Student: The target is a four helix bundle protein, with this sequence: MRNFRDLDIWKDARILVKEIYILTESLPENEKFGLISQINRCAISIPSNIAEGCAKSSNKDFCRFLEISLGSCYELETQLILCSDLEFISLEIAETKIIFIKNLERKIGSFINFLKKNNP

The starting nanobody is: QLQLVESGGGLVQAGGSMRLSCAASGFKGILYMGWHRQAPGKQRELVAKIAGVNTKYDDSVKGRFTISRDNTKNTVYLQMNSLKVEDTAVYYCAALEALEYSYPRYWGQGTQVTVSS

Folding the sequences together gives this model.
Amino acid sequence: MRNFRDLDIWKDARILVKEIYILTESLPENEKFGLISQINRCAISIPSNIAEGCAKSSNKDFCRFLEISLGSCYELETQLILCSDLEFISLEIAETKIIFIKNLERKIGSFINFLKKNNP
Amino acid sequence: QLQLVESGGGLVQAGGSMRLSCAASGFKGILYMGWHRQAPGKQRELVAKIAGVNTKYDDSVKGRFTISRDNTKNTVYLQMNSLKVEDTAVYYCAALEALEYSYPRYWGQGTQVTVSS
């Protein structure tokens, strides 16, 4: 069994969750059950699915959960762009946090490729 | 160079009004701007902050103080009405910068507001 706490992607995802919660404090209160809720839930799913994948006995099942986490990264990136489109945050703030998300996407994708090559 | 430049402080009689300004320069992106105050012998406390479209106020100033922001000038204002002697404090501008992996906080040097009876 893998120790999920040792994974860089899990550690980065924890930091991202905190960063996203700080950002969603800037969103309008009337989005509490709309974009705020959706964005925060999406951010939480990233480290949650990485950790859940670590409990799986096969690399194929692990990759399946890593792909779910990667999908949540894409969803989160989209949601930040929508916040900018709606003028809830500036484009500069959205682009700055998307750099973090894209770096995490790259790390997750590289890890998936490594697992597939070492256990096709 | 990162700077927060406050202006507008001074002496005012109780019941009067005063407007503080804080201009920010050199920041990559600012998530929050706001005002804190520190009365003699007390801890620095939040007065008001503005983040995107959201404003928050300390209960002691609600209905009397209004925070606003001019995004084109990266400037925040604090309109202070119905001033009380207990509003006497050094008022500090604060900004929370949005970086890739952090939100560092910056402070201005402060401006004295004195409310006389």
């Amino acid at each position: 069994m893998r120790n999920f706490r040792d994974l860089d992607i899990w550690k980065d995802a924890r930091i991202l969750v905190k960063e996203i919660y700080i950002l969603t404090e800037s969103l309008p209160e009337n989005e509490k059950f709309g974009l705020i809720s959706q964005i925060n839930r999406c951010a939480i799913s990233i480290p949650s699915n990485i950790a859940e994948g670590c409990a799986k006995s096969s690399n194929k099942d692990f990759c399946r959960f890593l792909e779910i986490s990667l999908g949540s990264c894409y969803e989160l990136e989209t949601q930040l762009i929508l916040c900018s489109d709606l003028e809830f945050i500036s484009l500069e703030i959205a682009e700055t946090k998307i750099i973090f998300i894209k770096n995490l996407e790259r790390k997750i994708g590289s890890f998936i490729n490594f697992l597939k090559k070492n256990n096709p | 160079q990162l700077q927060l430049v406050e202006s507008g402080g001074g002496l005012v009689q109780a019941g009067g009004s005063m407007r503080l300004s804080c201009a920010a320069s050199g920041f990559k992106g600012i998530l929050y701007m706001g005002w804190h105050r520190q009365a003699p012998g007390k801890q620095r406390e939040l007065v008001a902050k503005i983040a995107g479209v959201n404003t928050k106020y300390d209960d002691s100033v609600k209905g009397r103080f209004t925070i606003s922001r001019d995004n084109t000038k990266n400037t925040v204002y604090l309109q202070m009405n119905s001033l009380k002697v207990e509003d006497t404090a050094v008022y500090y501008c604060a900004a929370l910068e949005a970086l890739e992996y952090s939100y560092p906080r910056y402070w201005g040097q402060g401006t004295q507001v004195t409310v006389s009876s």

How does it sit on the target?

Tutor: All structures and binding effects here are computed by a model, not measured. In CDR1, binder L31 rests against target I22 and S26, while CDR2 covers target E25 to P28, where a helix runs into a loop. CDR3 lies along the target helix from I93 to F100, and its Y103 reaches target E19, I22 and K97. This is our first parent sequence, and each step is compared with the parent of the moment.

Student: What happens with K28T and Y32F together in CDR1?

Tutor: The pair is predicted to bind far worse, so the parent stays. Binder K28 only grazes target E92 and T96, as Y32 does I22, E25 and S26. The mutant cannot be placed reliably, and those light contacts don't explain why.

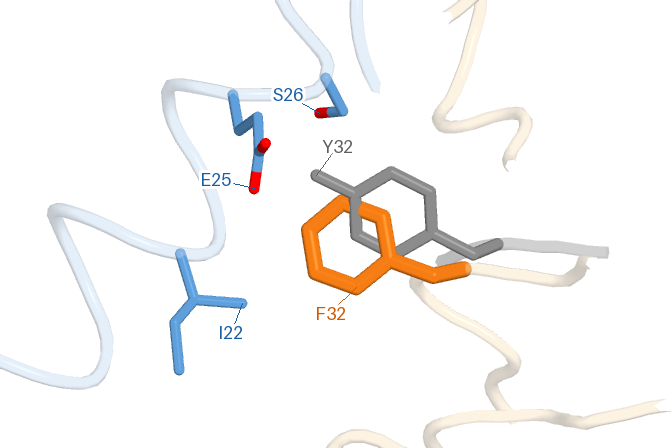
Y32F beside target I22, E25 and S26, with the old side chain gray, the new one orange and target residues blue. Here and below, any dashes link polar atoms that lie close in one sampled model; the discussion ignores those that don't recur across predictions.

Student: And E100P in CDR3?

Tutor: It is expected to enhance affinity and enters the parent sequence. Like glutamate, proline lies against target T96 and I99 and makes a backbone hydrogen bond to K97. With contacts unchanged, the benefit may come from stiffening the loop or shedding a charge.

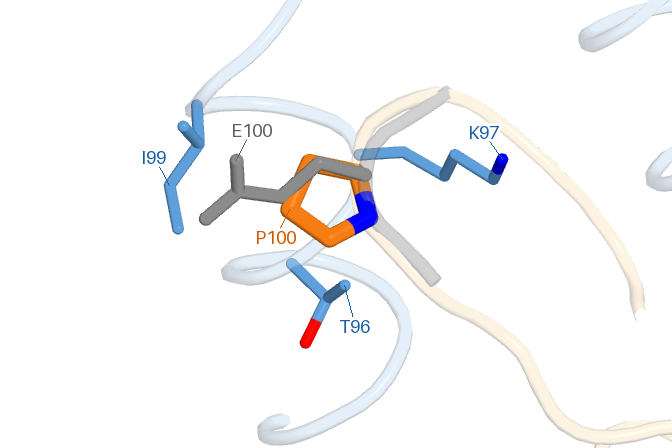
E100P with target T96, K97 and I99.

Student: What about Y103Q, further along CDR3?

Tutor: That variant is less likely to bind, by the model, and is dropped. Glutamine touches target E19 and hydrogen-bonds to K97, but loses tyrosine's contact with I22 and its bond to the E19 backbone. Elsewhere, binder K49 gains a salt bridge to target E25, while binder L31 leaves target S26 and binder P100 loses its bond to K97.

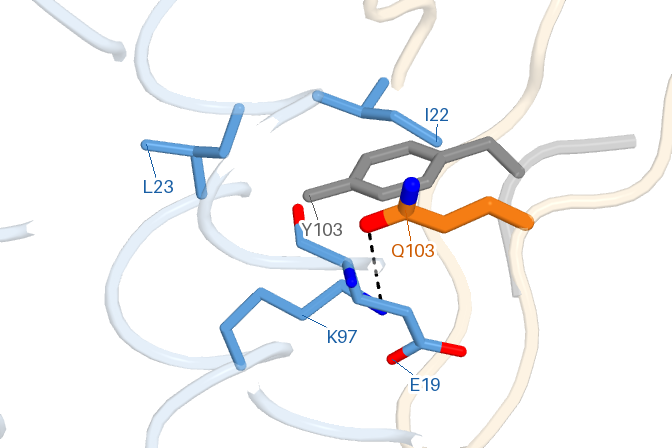
Y103Q with target E19, I22, L23 and K97.

Student: How does Y32F fare alone?

Tutor: It is predicted to be helpful and is carried forward. Tyrosine has no steady contact in this parent, whereas phenylalanine settles against target E25 and S26, perhaps fitting closer without the hydroxyl. The first step's result may therefore reflect K28T, although that parent also lacks E100P.

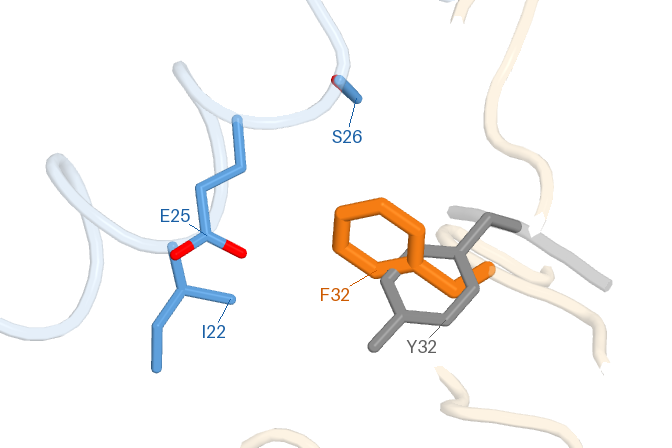
Y32F with target I22, E25 and S26.

Student: What does L99Y do in CDR3?

Tutor: It is predicted to be harmless, with no real gain, so leucine stays. Both residues bond to target K97 through their backbone, which may explain the tolerance. Binder F32 picks up target I22, while binder N54 loses a bond to the target S26 backbone.

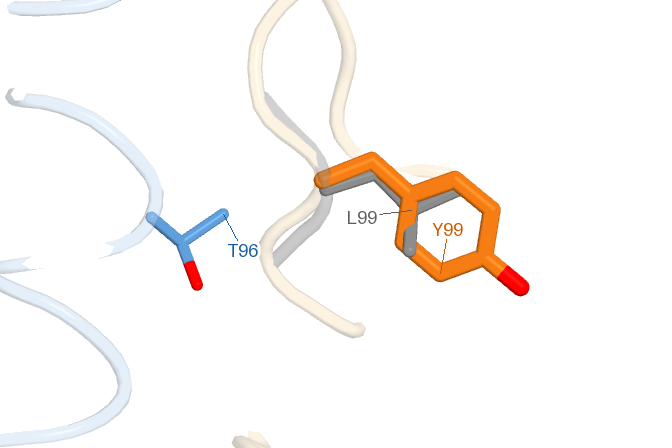
L99Y beside target T96.

Student: And A98H, next door?

Tutor: This mutation is expected to reduce affinity and is left out. Alanine touches target I93; histidine adds T96, K97 and a hydrogen bond to the I93 backbone. However, binder L31 loses target S26 and I93, suggesting that the extra bulk displaces CDR1.

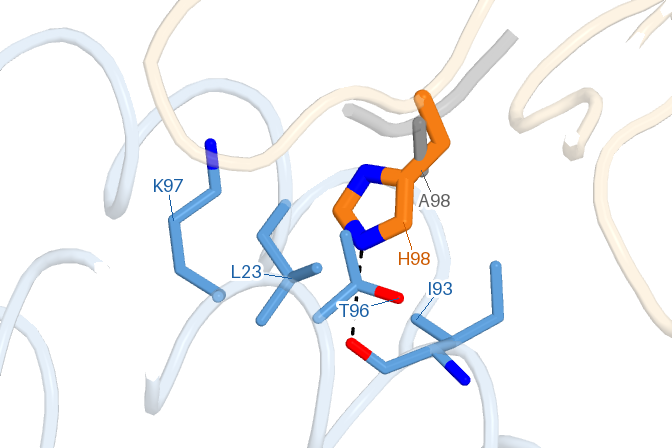
A98H with target L23, I93, T96 and K97.

Student: What about P100N?

Tutor: The design is far less likely to bind, by the model, so proline remains. Proline sits against target T96 and I99, but the asparagine variant has no trustworthy pose. A more flexible, polar residue may support this loop poorly.

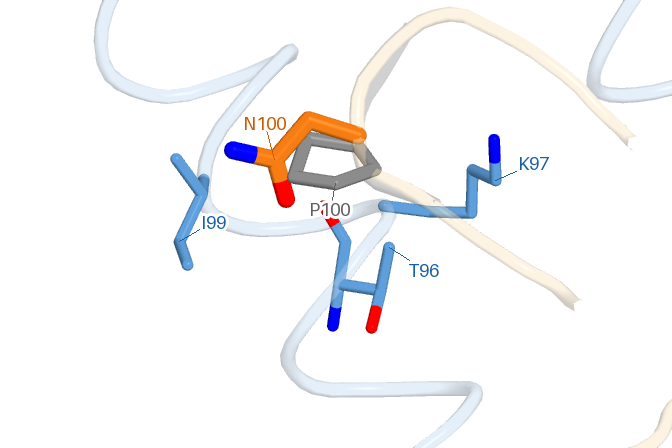
P100N with target T96, K97 and I99.

Student: In CDR2, what comes of G52N?

Tutor: It is predicted to bind better and becomes the parent sequence. Glycine makes no lasting contact, while asparagine brushes the target loop from E87 to S90. Binder V53 gains target F88, a hydrophobic contact that may outweigh binder N54 losing its bond to the target S26 backbone.

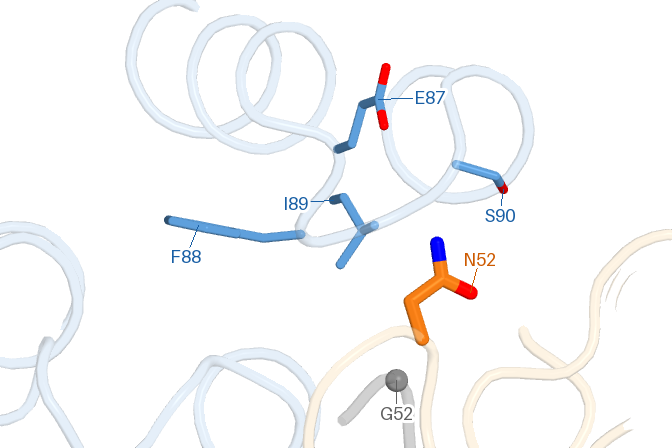
G52N with target E87, F88, I89 and S90.

Student: And N54Q in the same loop?

Tutor: Predicted affinity is about the same, and asparagine is retained. It hydrogen-bonds to the backbone of target E25 and L27. The longer glutamine keeps the L27 bond and leans on S26 instead of L27, apparently an even trade.

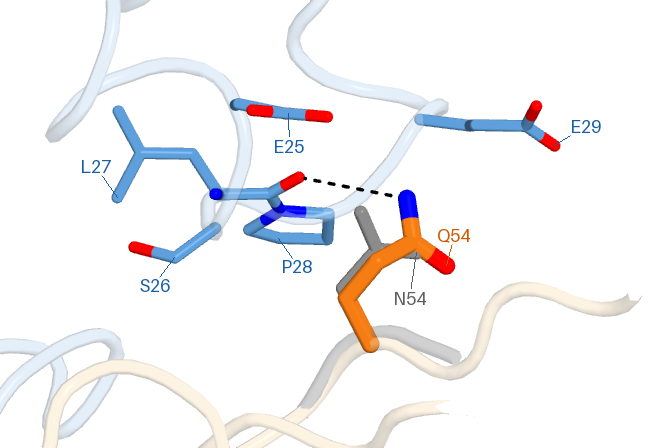
N54Q with target E25, S26, L27, P28 and E29.

Student: What if F32K and V53F come together?

Tutor: They are expected to reduce affinity sharply, and neither is kept. Lysine swaps the ring's packing against target E25 and S26 for a salt bridge to E25, while binder K49 loses its own bridge there and binder L31 loses target I93. Binder F53 keeps valine's contacts with target P28 and F88 and adds E87. The lysines may compete, but either mutation could be responsible.

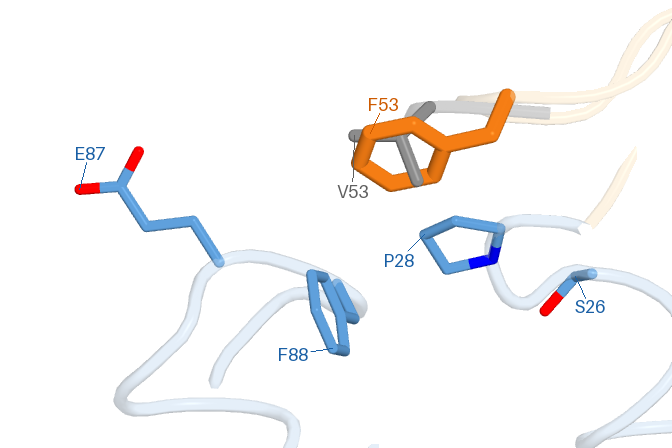
V53F with target S26, P28, E87 and F88.

Student: How about L96F with S102Y in CDR3?

Tutor: That combination is predicted to be very harmful and is set aside. Binder L96 only skims target I22, and binder S102 bonds through its backbone to target E19 and K97. Two large rings might distort the loop, but no dependable pose shows either one's effect.

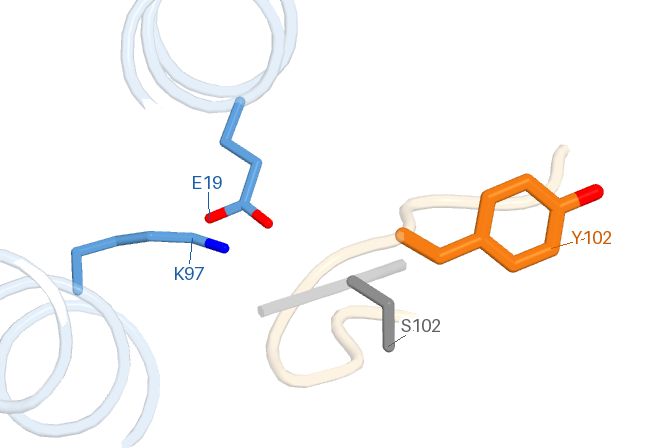
S102Y with target E19 and K97.

Student: What does Y103R do?

Tutor: It is predicted to bind far worse, so tyrosine stays. Arginine might seem a partner for target E19, yet the model finds no convincing placement. It probably cannot replace a ring lying against target E19, I22 and K97.

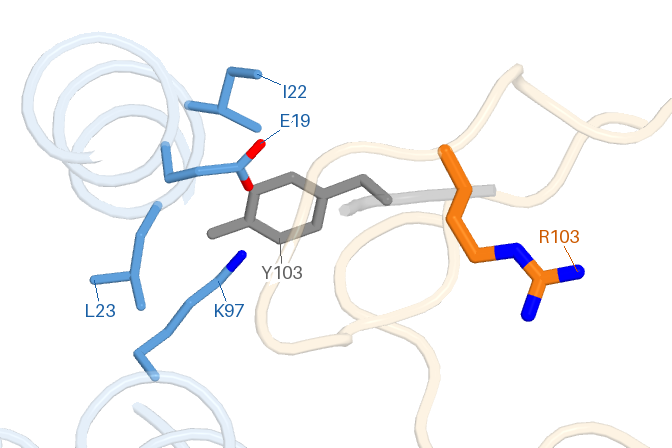
Y103R with target E19, I22, L23 and K97.

Student: And A98M?

Tutor: Methionine is predicted to be harmful and is not adopted. It keeps target I93 and adds K97, but binder L31 loses I93, and binder S102 and Y103 lose their bonds to target E19. New contacts, binder Y101 with target I99 and binder Y103 with target K18, apparently don't compensate. As with histidine, bulk seems to disturb the neighbours.

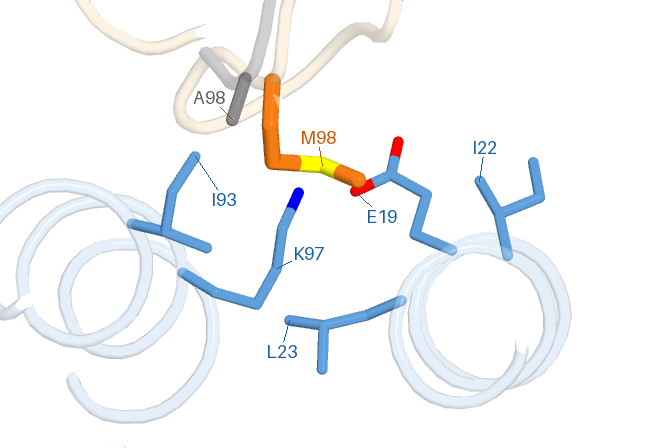
A98M with target E19, I22, L23, I93 and K97.

Student: What about G29A in CDR1 with P104I in CDR3?

Tutor: Together they are expected to enhance affinity, and both join the parent sequence. Glycine hardly reaches target I93, whereas alanine's methyl meets E92 and I93, although binder A98 loses I93. Neither residue at binder position 104 holds a steady contact. Alanine offers the visible explanation, but isoleucine could affect loop shape, so the credit cannot be assigned.

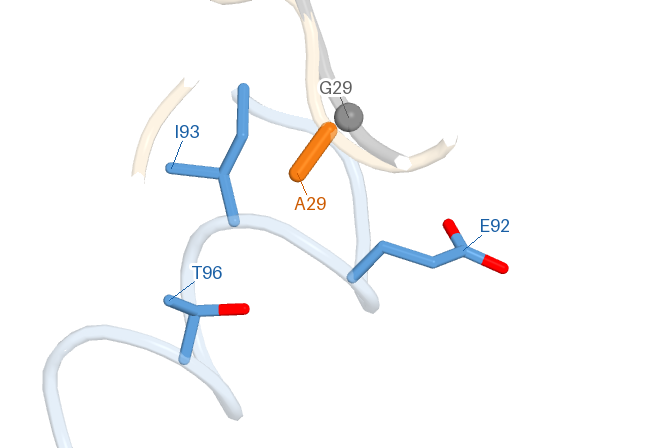
G29A with target E92, I93 and T96.

Student: How does P100Y compare?

Tutor: By the model, it is less likely to bind, and the parent stands. Tyrosine keeps target T96 and I99 and adds F100, so the contacts don't explain the decline. Losing proline's backbone restraint might.

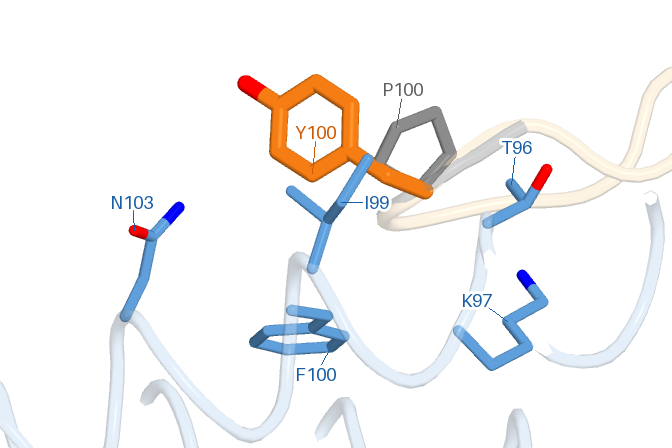
P100Y with target T96, K97, I99, F100 and N103.

Student: And L31R with F32L in CDR1?

Tutor: A large drop in affinity is expected, so both are discarded. In the parent, L31 nestles against target I22, S26 and I93, and F32 against target E25 and S26. The mutant has no reliable pose. A charge among the isoleucines may be costly, but so may losing the ring.

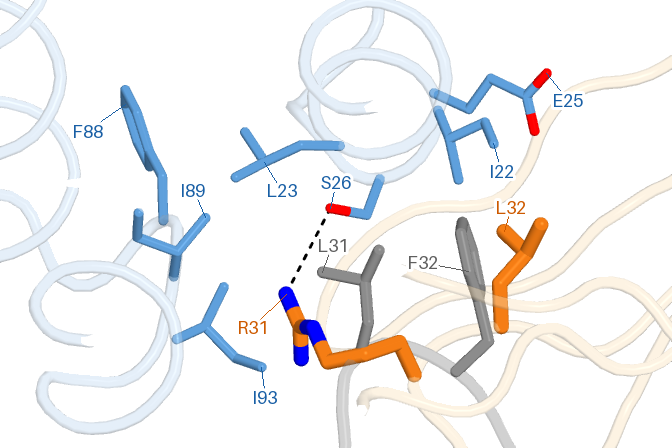
L31R and F32L with target I22, L23, E25, S26, F88, I89 and I93.

Student: What happens with P100T?

Tutor: It is predicted to bind about as well, leaving proline in place. Threonine keeps target I99 and trades T96 for F100. Being compact and branched near the backbone, it may restrain the loop somewhat as proline does.

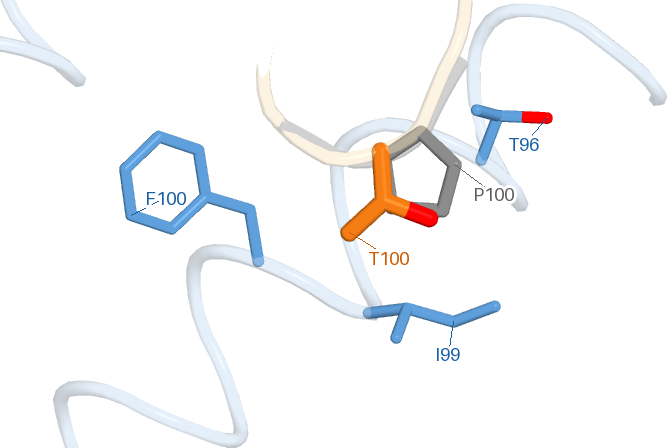
P100T with target T96, I99 and F100.

Student: And Y103E?

Tutor: Glutamate is expected to reduce affinity and is not kept. Tyrosine's packing and its bonds to the backbone of target E19 and L23 disappear. A negative charge now sits near E19, probably repelling it, and binder S102 also loses its bond to that residue.

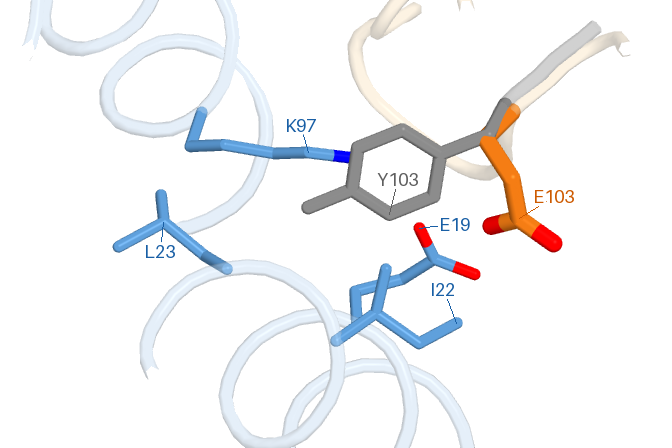
Y103E with target E19, I22, L23 and K97.

Student: Which design ranks best overall?

Tutor: The one carrying G29A, Y32F, G52N, E100P and P104I. It is predicted to bind far better than the start, with a confidently modelled interface: QLQLVESGGGLVQAGGSMRLSCAASGFKAILFMGWHRQAPGKQRELVAKIANVNTKYDDSVKGRFTISRDNTKNTVYLQMNSLKVEDTAVYYCAALEALPYSYIRYWGQGTQVTVSS

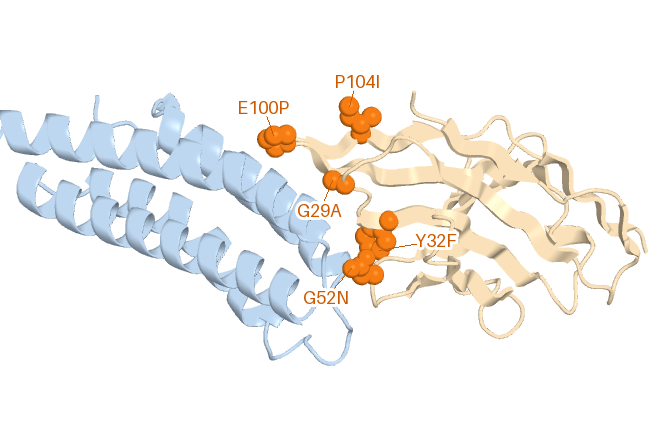
The whole final complex, with the target pale blue, the binder pale orange and side chains that differ from the start as orange spheres.

Student: So what does this target want from a binder?

Tutor: The predictions favor nonpolar side chains in CDR1: A29, L31 and F32 together cover target I22, E25, S26, E92 and I93. In CDR2, they favor N52 and V53 against target I89, F88 and P28, an amide at position 54 bonding to the backbone of target L27, and K49 paired with target E25.

In CDR3, they favor a small residue at 98, proline or threonine at 100, and tyrosine at 103, whose ring spans target E19, I22 and K97. Binder L99 and S102 supply backbone hydrogen bonds, with tyrosine tolerated at 99, while binder Y101 meets target F100 and N103.

They argue against bulk at binder position 98, against glutamate, asparagine or tyrosine at 100, and against flexible polar or charged replacements at 103. Positive charges at 31 and 32 also look unfavorable, though that evidence comes only from paired mutations.